Interviewer: Which surface of the target does the binder cover?

Designer: An exposed strand and the neighboring helices and loops of a LuxR family transcriptional regulator from Variovorax boronicumulans. Every structure and binding effect here is a computed prediction, not a measurement.

Interviewer: The target's sequence is MNEWTHDVLGRLNQASEPSEVLAQLSVASRHLGFEHCAYGLRTLVPFTRQKTLMFSTYDERWNRRYIDAGYLQVDPTVAHGVHSGTPVVWDNEVFRNAPQMWDEARSFGLRVGWAQSVFEPDARVGMLTLARSGEPLTAAEMLAKDLLLQWLVHTAHRAFCRLLGGSPLEGIEPLSERQVEVLRWTGDGKTSDAIASILGISKPTVEFHLQNAMARLGVPTKSSAAAFASRLGLLN

The starting minibinder, 76 residues long, is MTKPLTADEAARLLEESGYDPDLARPDKPGITVDAHLVEPENGSQFVLRLDFKDADGKVLYAVPAEVDDDAARRLL

In silico complex, binder last:
């Protein structure tokens, strides 16, 4: 481990607020040859009202434009990163469906970039973005820096998650073993009658467990309880 | 649209949106925060834009956050 990585890791572990994490991310990014960095954390539930919190070192005029134009909704790196942990290197193909955003980002010096996400079981995803104005990011550079890039994305994400909180599990009482069992069968499409037969209990008892699980999860139907619990990693 | 918010309004909006309200509060001397509520041009979700500035007014970093639409509309 390089001396600078050791120092960055130590400072990230000691950070008491997110701005300190961003400062160390910026230091690490510059060591890796990038002028700018950004981190976004998205909470993936409720399904129709997902929310993203972002931190960046970008020019303030680009930050304003990005927000004003609603580019978070059309940014292809975000679209990729909410369902895949594979890295993205910026190019014309990646931005083929957002050419105006791509042109504008490049006019602010965000010409070369790399992004990768990390997923939490509790329906949160974090995405690290590194950007610069200069040299293209070649396959040789990617190979040479892959180990440190993987280290940085996971280390930064862990630090931000520790400080930001906001897990959808906060305030939800744990499901009982029986509630989990019933929801797993419900998620597989079994009726209450079938579940009662499988578990060796009465149908009213199955329905009672479902109602209690719905109450703990704060959702109005058994289908939403199964979907919500599954998304939060509670049915594994 | 864009509307400036006070620090208290930003903190309440953050809290009602599931974030730590202290995100709207600088913790270092010489750092101030400007908060704006933004309705994006394309009709996507409201964003709270937090710009953290040094004593000279230079933005050091920004923390945009997608916020709860109902809470945001109460501030309009």
């Amino acid at each position: 481990m390089n001396e600078w990585t050791h120092d960055v890791l130590g400072r990230l572990n000691q950070a008491s607020e997110p701005s300190e994490v961003l400062a160390q991310l910026s230091v690490a990014s510059r060591h890796l040859g990038f002028e700018h960095c950004a981190y976004g954390l998205r909470t993936l539930v409720p399904f129709t009202r997902q929310k993203t919190l972002m931190f960046s070192t970008y020019d303030e005029r680009w930050n304003r434009r990005y927000i004003d134009a609603g580019y978070l909704q059309v940014d292809p790196t975000v679209a990729h990163g909410v369902h895949s942990g594979t890295p993205v290197v910026w190019d014309n193909e990646v931005f083929r469906n957002a050419p105006q955003m791509w042109d504008e980002a490049r006019s602010f010096g965000l010409r070369v970039g790399w992004a990768q996400s990390v997923f939490e079981p509790d329906a949160r995803v974090g995405m690290l973005t590194l950007a610069r104005s200069g040299e293209p990011l070649t396959a040789a550079e990617m190979l040479a820096k892959d180990l440190l890039l993987q280290w940085l994305v996971h280390t930064a994400h862990r630090a931000f998650c520790r400080l930001l909180g906001g897990s959808p599990l906060e305030g939800i009482e744990p499901l009982s073993e029986r509630q989990v069992e019933v929801l797993r069968w419900t998620g597989d499409g079994k009726t209450s009658d079938a579940i009662a037969s499988i578990l060796g209990i009465s149908k009213p008892t199955v329905e009672f467990h479902l109602q209690n699980a719905m109450a703990r999860l704060g959702v109005p139907t058994k289908s939403s309880a199964a979907a919500f619990a599954s998304r939060l990693g509670l049915l594994n | 649209m864009t509307k400036p918010l006070t620090a208290d309004e930003a903190a309440r909006l953050l809290e009602e949106s599931g974030y730590d309200p202290d995100l709207a509060r600088p913790d270092k001397p010489g750092i101030t925060v400007d908060a704006h509520l933004v309705e994006p041009e394309n009709g996507s979700q409201f964003v709270l834009r937090l710009d953290f500035k040094d004593a000279d007014g230079k933005v050091l970093y920004a923390v945009p956050a997608e916020v709860d639409d109902d809470a945001a509309r109460r501030l309009l």

How do they meet?

Designer: The binder's fourth strand pairs with the target's backbone at Thr52 and Met54, while a binder loop lies across target residues 68 to 73. Each design adds one binder mutation to the incumbent, the best design so far, and is compared with it.

Interviewer: Take Val59→Lys. This loop valine rests against the target's Glu60.

Designer: It is expected to hurt badly, and the model finds no reliable placement for the binder. Lysine beside glutamate looks attractive, but the loop may need valine's compact shape. The starting design stays.

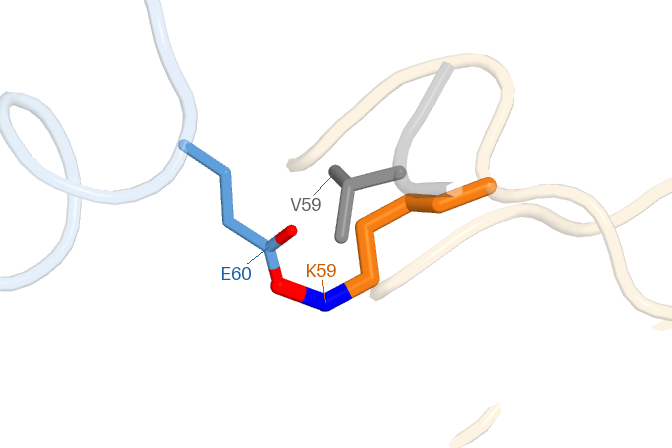
Val59→Lys beside the target's Glu60, with the old side chain gray, the new one orange and target residues blue. Here and below, any dashes link polar atoms that lie close in one sampled model; the text goes by what most predictions agree on, which may be fewer bonds.

Interviewer: What about Tyr61→Met, in the fourth strand, where tyrosine touches the target's Ser19 and Leu22?

Designer: That design is predicted to bind better and becomes the incumbent. The binder shifts, methionine settles on the target's Leu53 and Phe55, and binder Lys28 gains a salt bridge to target Glu17. A flexible, nonpolar chain may fit this hydrophobic patch more easily than a rigid ring.

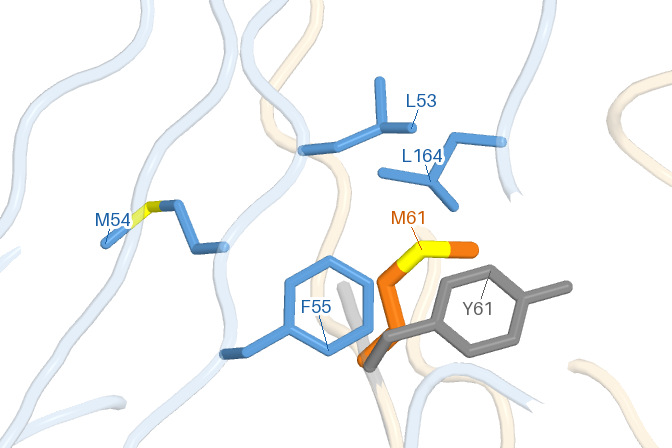
Tyr61→Met near the target's Leu53, Met54, Phe55 and Leu164, with the old binder overlaid on the new pose.

Interviewer: And Lys28→Ala, at the loop residue making that bridge to Glu17?

Designer: It is predicted to be very damaging, leaving no trustworthy pose. Alanine cannot form the bridge, though lysine could also matter to the loop's own shape. The incumbent holds.

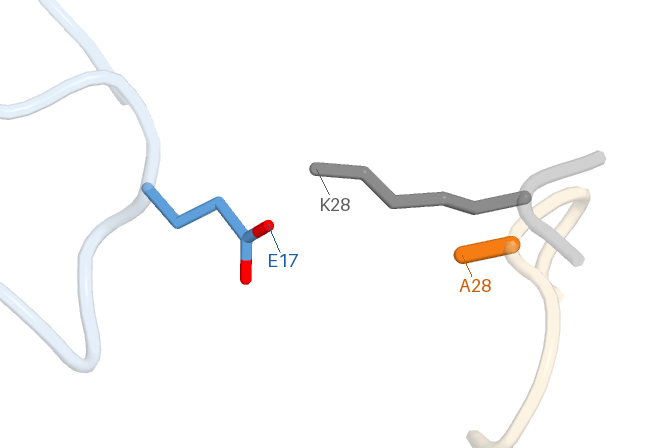
Lys28→Ala beside the target's Glu17.

Interviewer: Val67→Lys changes a loop residue that only grazes the target's Arg49. What happens?

Designer: The design is far less likely to bind, by the model, and is dropped. With no dependable pose, I can only suggest that a positive charge near arginine is unwelcome, or that valine supports the binder's fold.

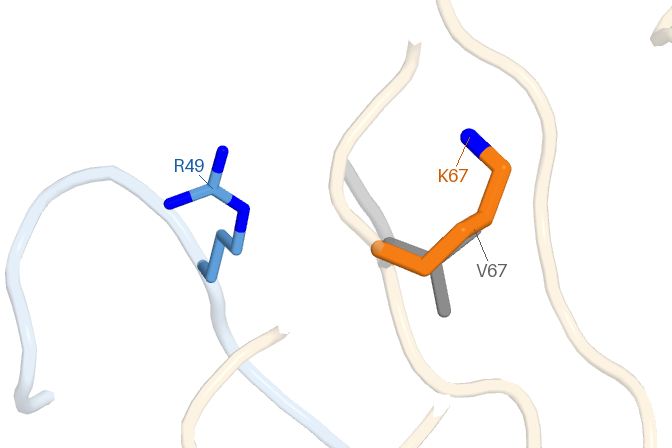
Val67→Lys near the target's Arg49, with the variant overlaid on the earlier pose.

Interviewer: How does Phe46→Pro fare? This loop phenylalanine has no consistent contact with the target.

Designer: It is expected to help, and the incumbent now carries Met61 and Pro46. Proline makes no steady contact either, but the pose shifts and binder Tyr19 and Leu23 regain their starting contacts with target Leu53. The Lys28 bridge disappears, so that bridge is not essential in every pose. Proline may stiffen the loop favorably, but the contacts leave the cause open.

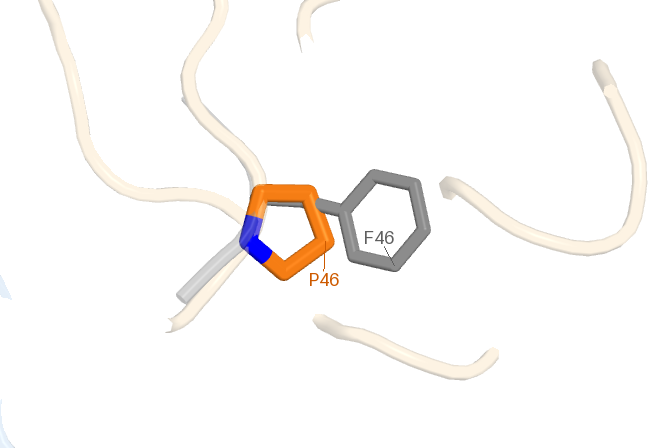
Phe46→Pro, with the old binder overlaid on the new pose and no target residue close enough to draw.

Interviewer: Consider Tyr19→Arg, where the binder's loop tyrosine lies on the target's Lys51 and Leu53.

Designer: This is predicted to destabilize the complex severely, and no convincing pose emerges. An aromatic ring suits leucine and lysine's hydrocarbon stem, whereas arginine probably brings an unwelcome positive charge. Tyrosine stays.

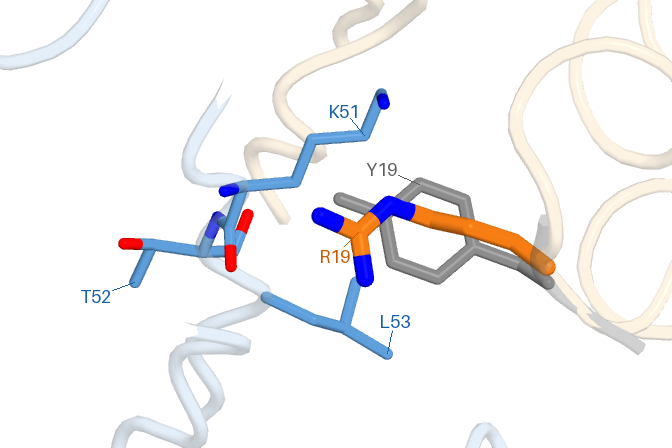
Tyr19→Arg beside the target's Lys51, Thr52 and Leu53.

Interviewer: And Asn42→Asp? The loop asparagine hydrogen-bonds to the target's backbone at Ala69 and Gly70, and packs against Gly70.

Designer: It is predicted to bind much worse, so it is discarded. Aspartate holds no steady contact, and binder Pro40 and Glu41 lose packing too. The likely reason is that asparagine can donate hydrogen bonds to backbone carbonyls, which charged aspartate cannot.

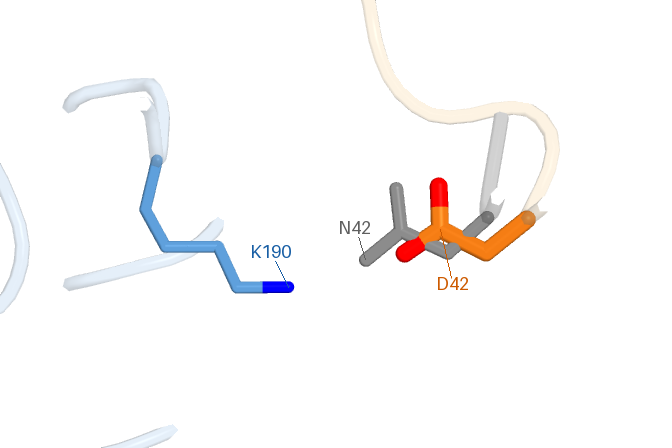
Asn42→Asp with the target's Lys190, the old binder overlaid on the new pose.

Interviewer: What of Glu66→Lys, in the fourth strand? Glutamate packs on the target's Lys51 and Leu72 and hydrogen-bonds to Thr52 through both backbone and side chain.

Designer: The mutation is expected to hurt greatly and is not kept. The backbone pairing survives, but the side-chain hydrogen bonds vanish and lysine sits near the target's Arg42. Repulsion between those positive charges is a plausible cause.

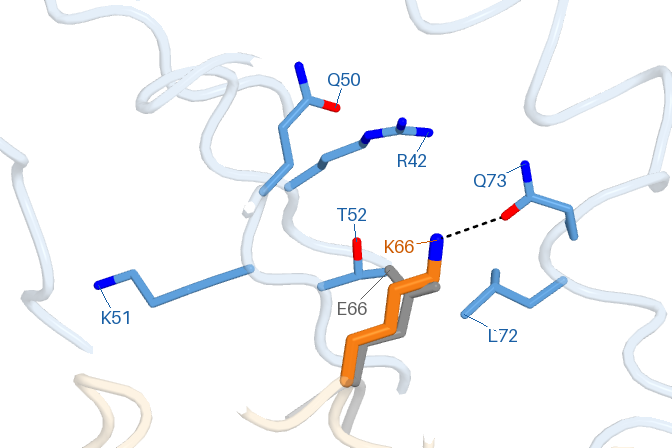
Glu66→Lys among the target's Arg42, Gln50, Lys51, Thr52, Leu72 and Gln73.

Interviewer: Then Glu41→Gln. This loop glutamate forms a salt bridge with target Arg65, makes a backbone hydrogen bond with Asp68, and touches Asp68 and Ala69.

Designer: It is predicted to bind worse, so glutamate remains. Glutamine keeps the Asp68 contacts but loses the bridge and the Ala69 packing. Since the two side chains have similar shapes, the charge probably matters.

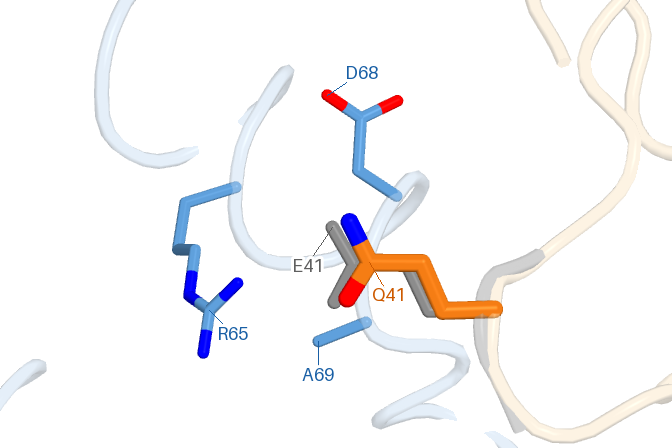
Glu41→Gln beside the target's Arg65, Asp68 and Ala69.

Interviewer: In the second strand, what does Val38→Asn do? Valine leans on the target's Ile67.

Designer: It is predicted to be highly damaging, and the incumbent stands. Asparagine still touches Ile67, but a polar amide is probably a poor partner for that hydrocarbon surface. It also favors strands less than valine does.

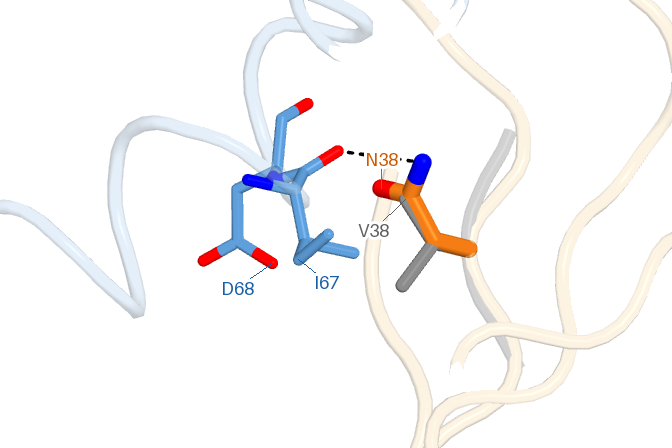
Val38→Asn near the target's Ile67 and Asp68, with the old binder overlaid on the new pose.

Interviewer: How about Pro64→Met? This fourth-strand proline has a backbone hydrogen bond with target Met54 and packs on Met54 and Ile67.

Designer: It is predicted to stabilize the complex greatly, and joins Met61 and Pro46 in the incumbent. Methionine keeps those contacts and also reaches the target's Tyr66 and Leu72, while binder Ser17 and Asp68 engage target Lys51. The added packing may contribute, but so may simply removing proline, whose ring restricts the backbone and leaves no amide hydrogen for strand pairing.

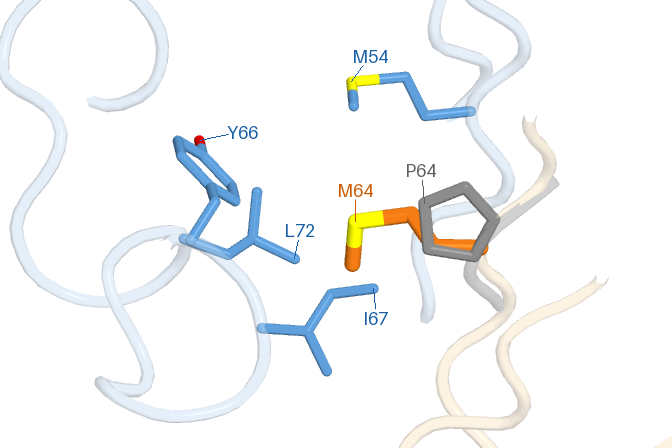
Pro64→Met among the target's Met54, Tyr66, Ile67 and Leu72.

Interviewer: What about Glu66→Leu, at the glutamate that bonds to target Thr52 and touches Lys51 and Leu72?

Designer: It is predicted to be tolerated, without a gain, so the incumbent stays. Leucine keeps the backbone pairing and packs on Thr52 and Leu72. Binder Gly18 and Tyr19 gain hydrogen bonds to the target strand as Ser17 and Asp68 lose their hold. Glutamate's side-chain bonds seem replaceable, which fits the idea that lysine's problem is its charge.

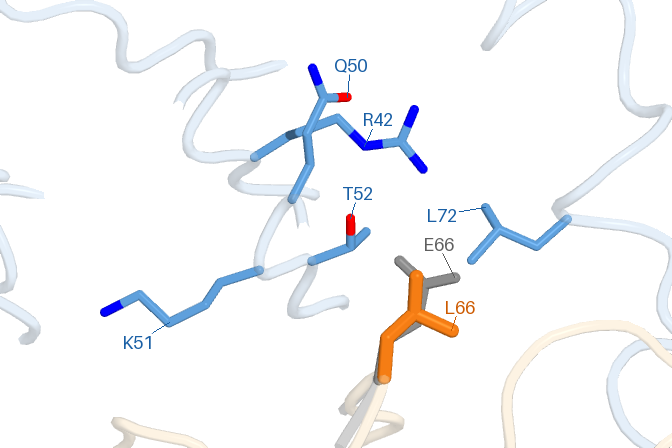
Glu66→Leu among the target's Arg42, Gln50, Lys51, Thr52 and Leu72.

Interviewer: And Ala62→Thr, where the fourth strand pairs with the backbone of target Ser56?

Designer: The design is about as likely to bind, by the model, and is not adopted. Threonine retains the pairing and adds a hydrogen bond to target Asn63. Binder Lys53 loses its bridge to target Glu60, however, and binder Met61 leaves target Phe55, so gains and losses may cancel.

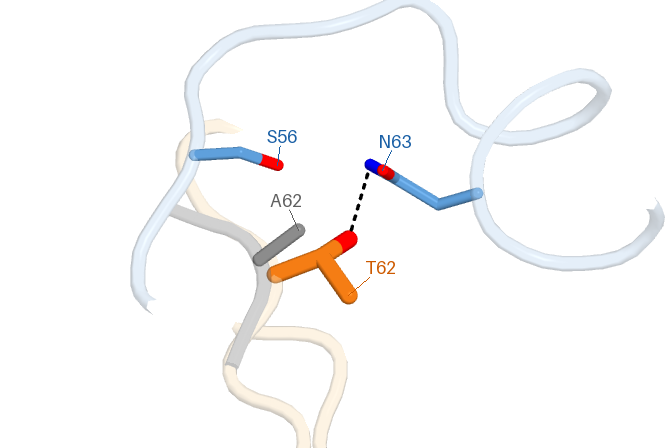
Ala62→Thr beside the target's Ser56 and Asn63.

Interviewer: Ala11→Ile is in the binder's first helix, where alanine has no lasting target contact. What is the result?

Designer: It is expected neither to help nor to hurt, and alanine stays. Isoleucine makes no steady contact either, so its extra bulk presumably has nothing to offer the interface.

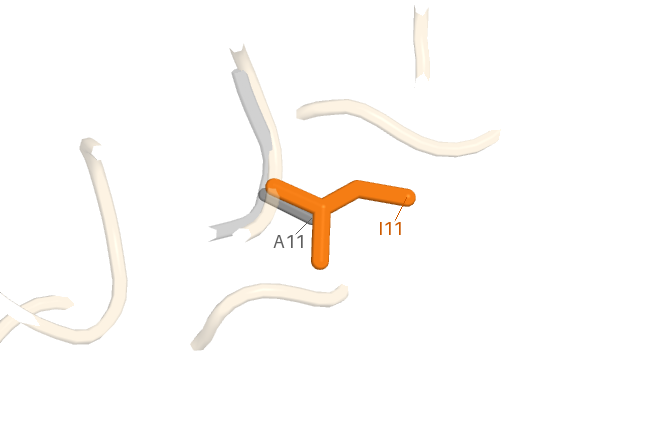
Ala11→Ile, with no target residue close enough to draw.

Interviewer: Take Met64→Asn. Methionine pairs with the backbone of target Met54 and packs on Met54, Tyr66, Ile67 and Leu72.

Designer: This is predicted to bind about equally well, so methionine is retained. Asparagine keeps the backbone bond and the Ile67 contact, and gains a hydrogen bond to target Asn63. Since a small polar residue does as well, the earlier gain may owe more to removing proline than to methionine's packing.

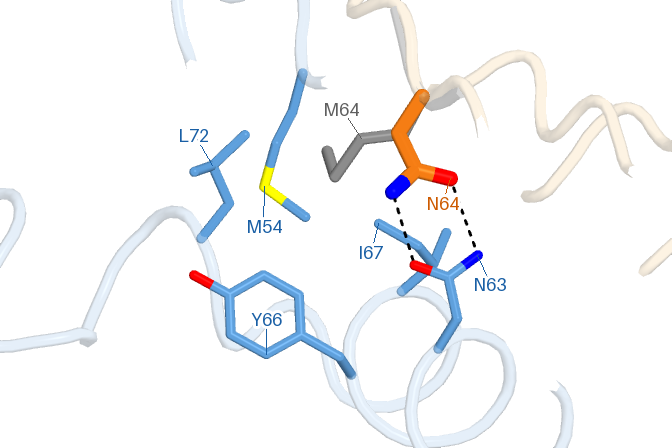
Met64→Asn among the target's Met54, Asn63, Tyr66, Ile67 and Leu72.

Interviewer: How does Asn42→Arg fare? In this incumbent, asparagine bonds to the target's Ala69 and Gly70 backbone and to Gln73.

Designer: It is predicted to be tolerated but no better, leaving the incumbent unchanged. Arginine bonds to the Ala69 backbone and lies against Gly70, Tyr71 and Gln73. Like asparagine and unlike aspartate, it donates hydrogen bonds, which seems to be what this spot needs.

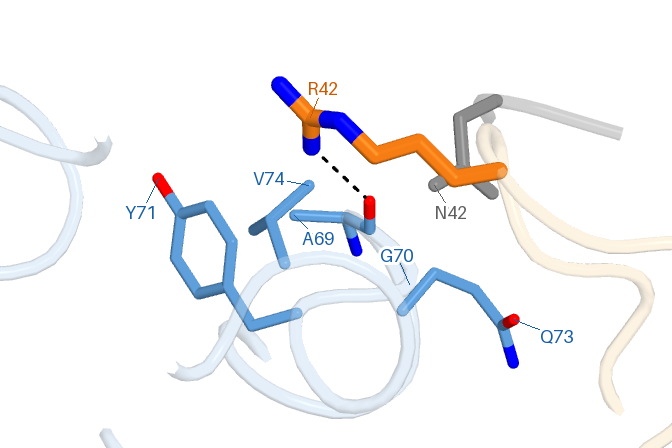
Asn42→Arg near the target's Ala69, Gly70, Tyr71, Gln73 and Val74.

Interviewer: And Asp51→Gly, in the third strand, where aspartate sits near the target's similarly charged Glu60?

Designer: Predicted binding is essentially unchanged, and aspartate stays. Glycine has no steady target contact, while binder Arg49 gains a bridge to target Asp68. Perhaps the repulsion is mild, or glycine's flexibility offsets the relief.

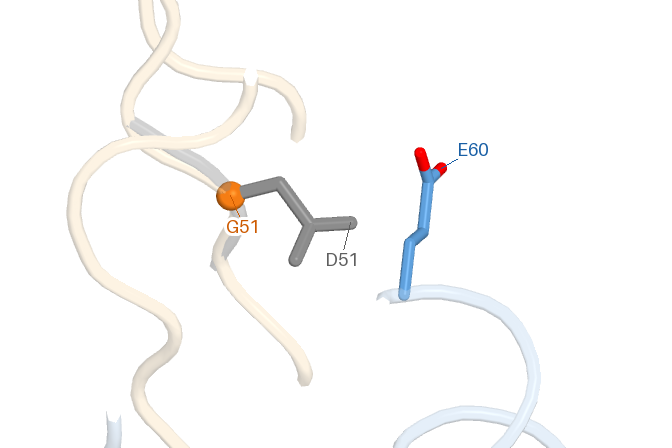
Asp51→Gly near the target's Glu60.

Interviewer: What does Glu66→Val do to the glutamate's contacts with target Lys51, Thr52 and Leu72?

Designer: The design is neither more nor less likely to bind, by the model, so the incumbent holds. Valine keeps the backbone bond and packs on Thr52 alone, with the same exchange of neighboring bonds seen for leucine. Again, an uncharged side chain appears sufficient.

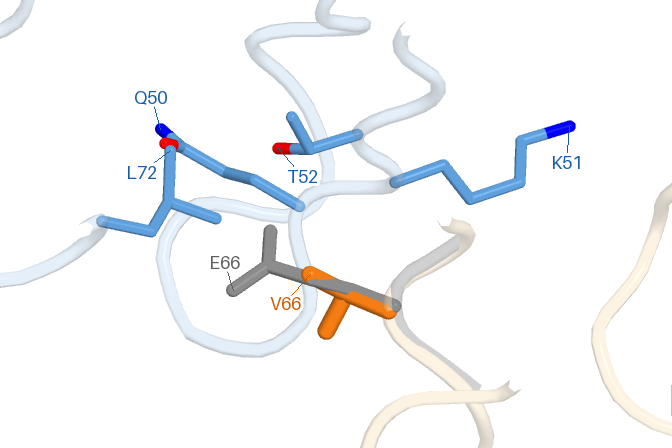
Glu66→Val among the target's Gln50, Lys51, Thr52 and Leu72.

Interviewer: Which design is best overall?

Designer: The one carrying Tyr61→Met, Phe46→Pro and Pro64→Met. It is predicted to bind far better than the start, with a confidently modelled interface.

Its sequence is MTKPLTADEAARLLEESGYDPDLARPDKPGITVDAHLVEPENGSQPVLRLDFKDADGKVLMAVMAEVDDDAARRLL

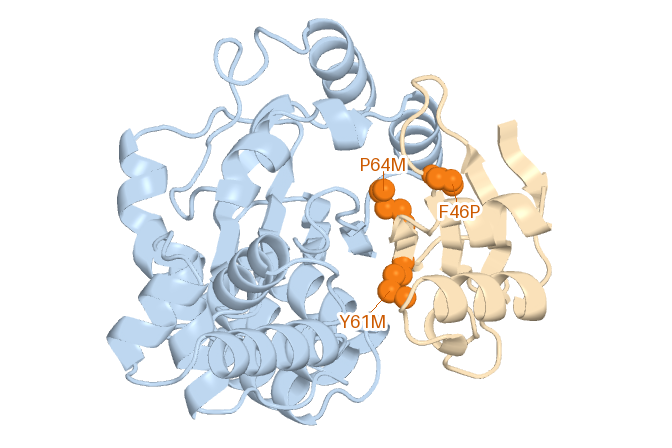
The whole final complex, with the target pale blue, the binder pale orange and side chains that differ from the start as orange spheres.

Interviewer: So what does this target want from a binder?

Designer: The predictions favor a strand whose positions 62, 64 and 66 pair with the target's backbone at Ser56, Met54 and Thr52. Side chains there have some latitude: alanine or threonine at 62, methionine or asparagine at 64, and glutamate, leucine or valine at 66.

Around that strand, they favor nonpolar or aromatic packing, with binder Met61 on target Ser19, Leu22 and Phe55, binder Tyr19 on target Leu53, and binder Val38 on target Ile67. In the binder's loops, they favor a negative charge at 41 facing target Arg65, a hydrogen-bond donor at 42, and proline at 46, although it makes no steady target contact.

The substitutions they disfavor in the binder are positive charges at 19, 59, 66 and 67, asparagine at 38, aspartate at 42 and alanine at 28. Within the pairing strand, they also argue against proline at 64.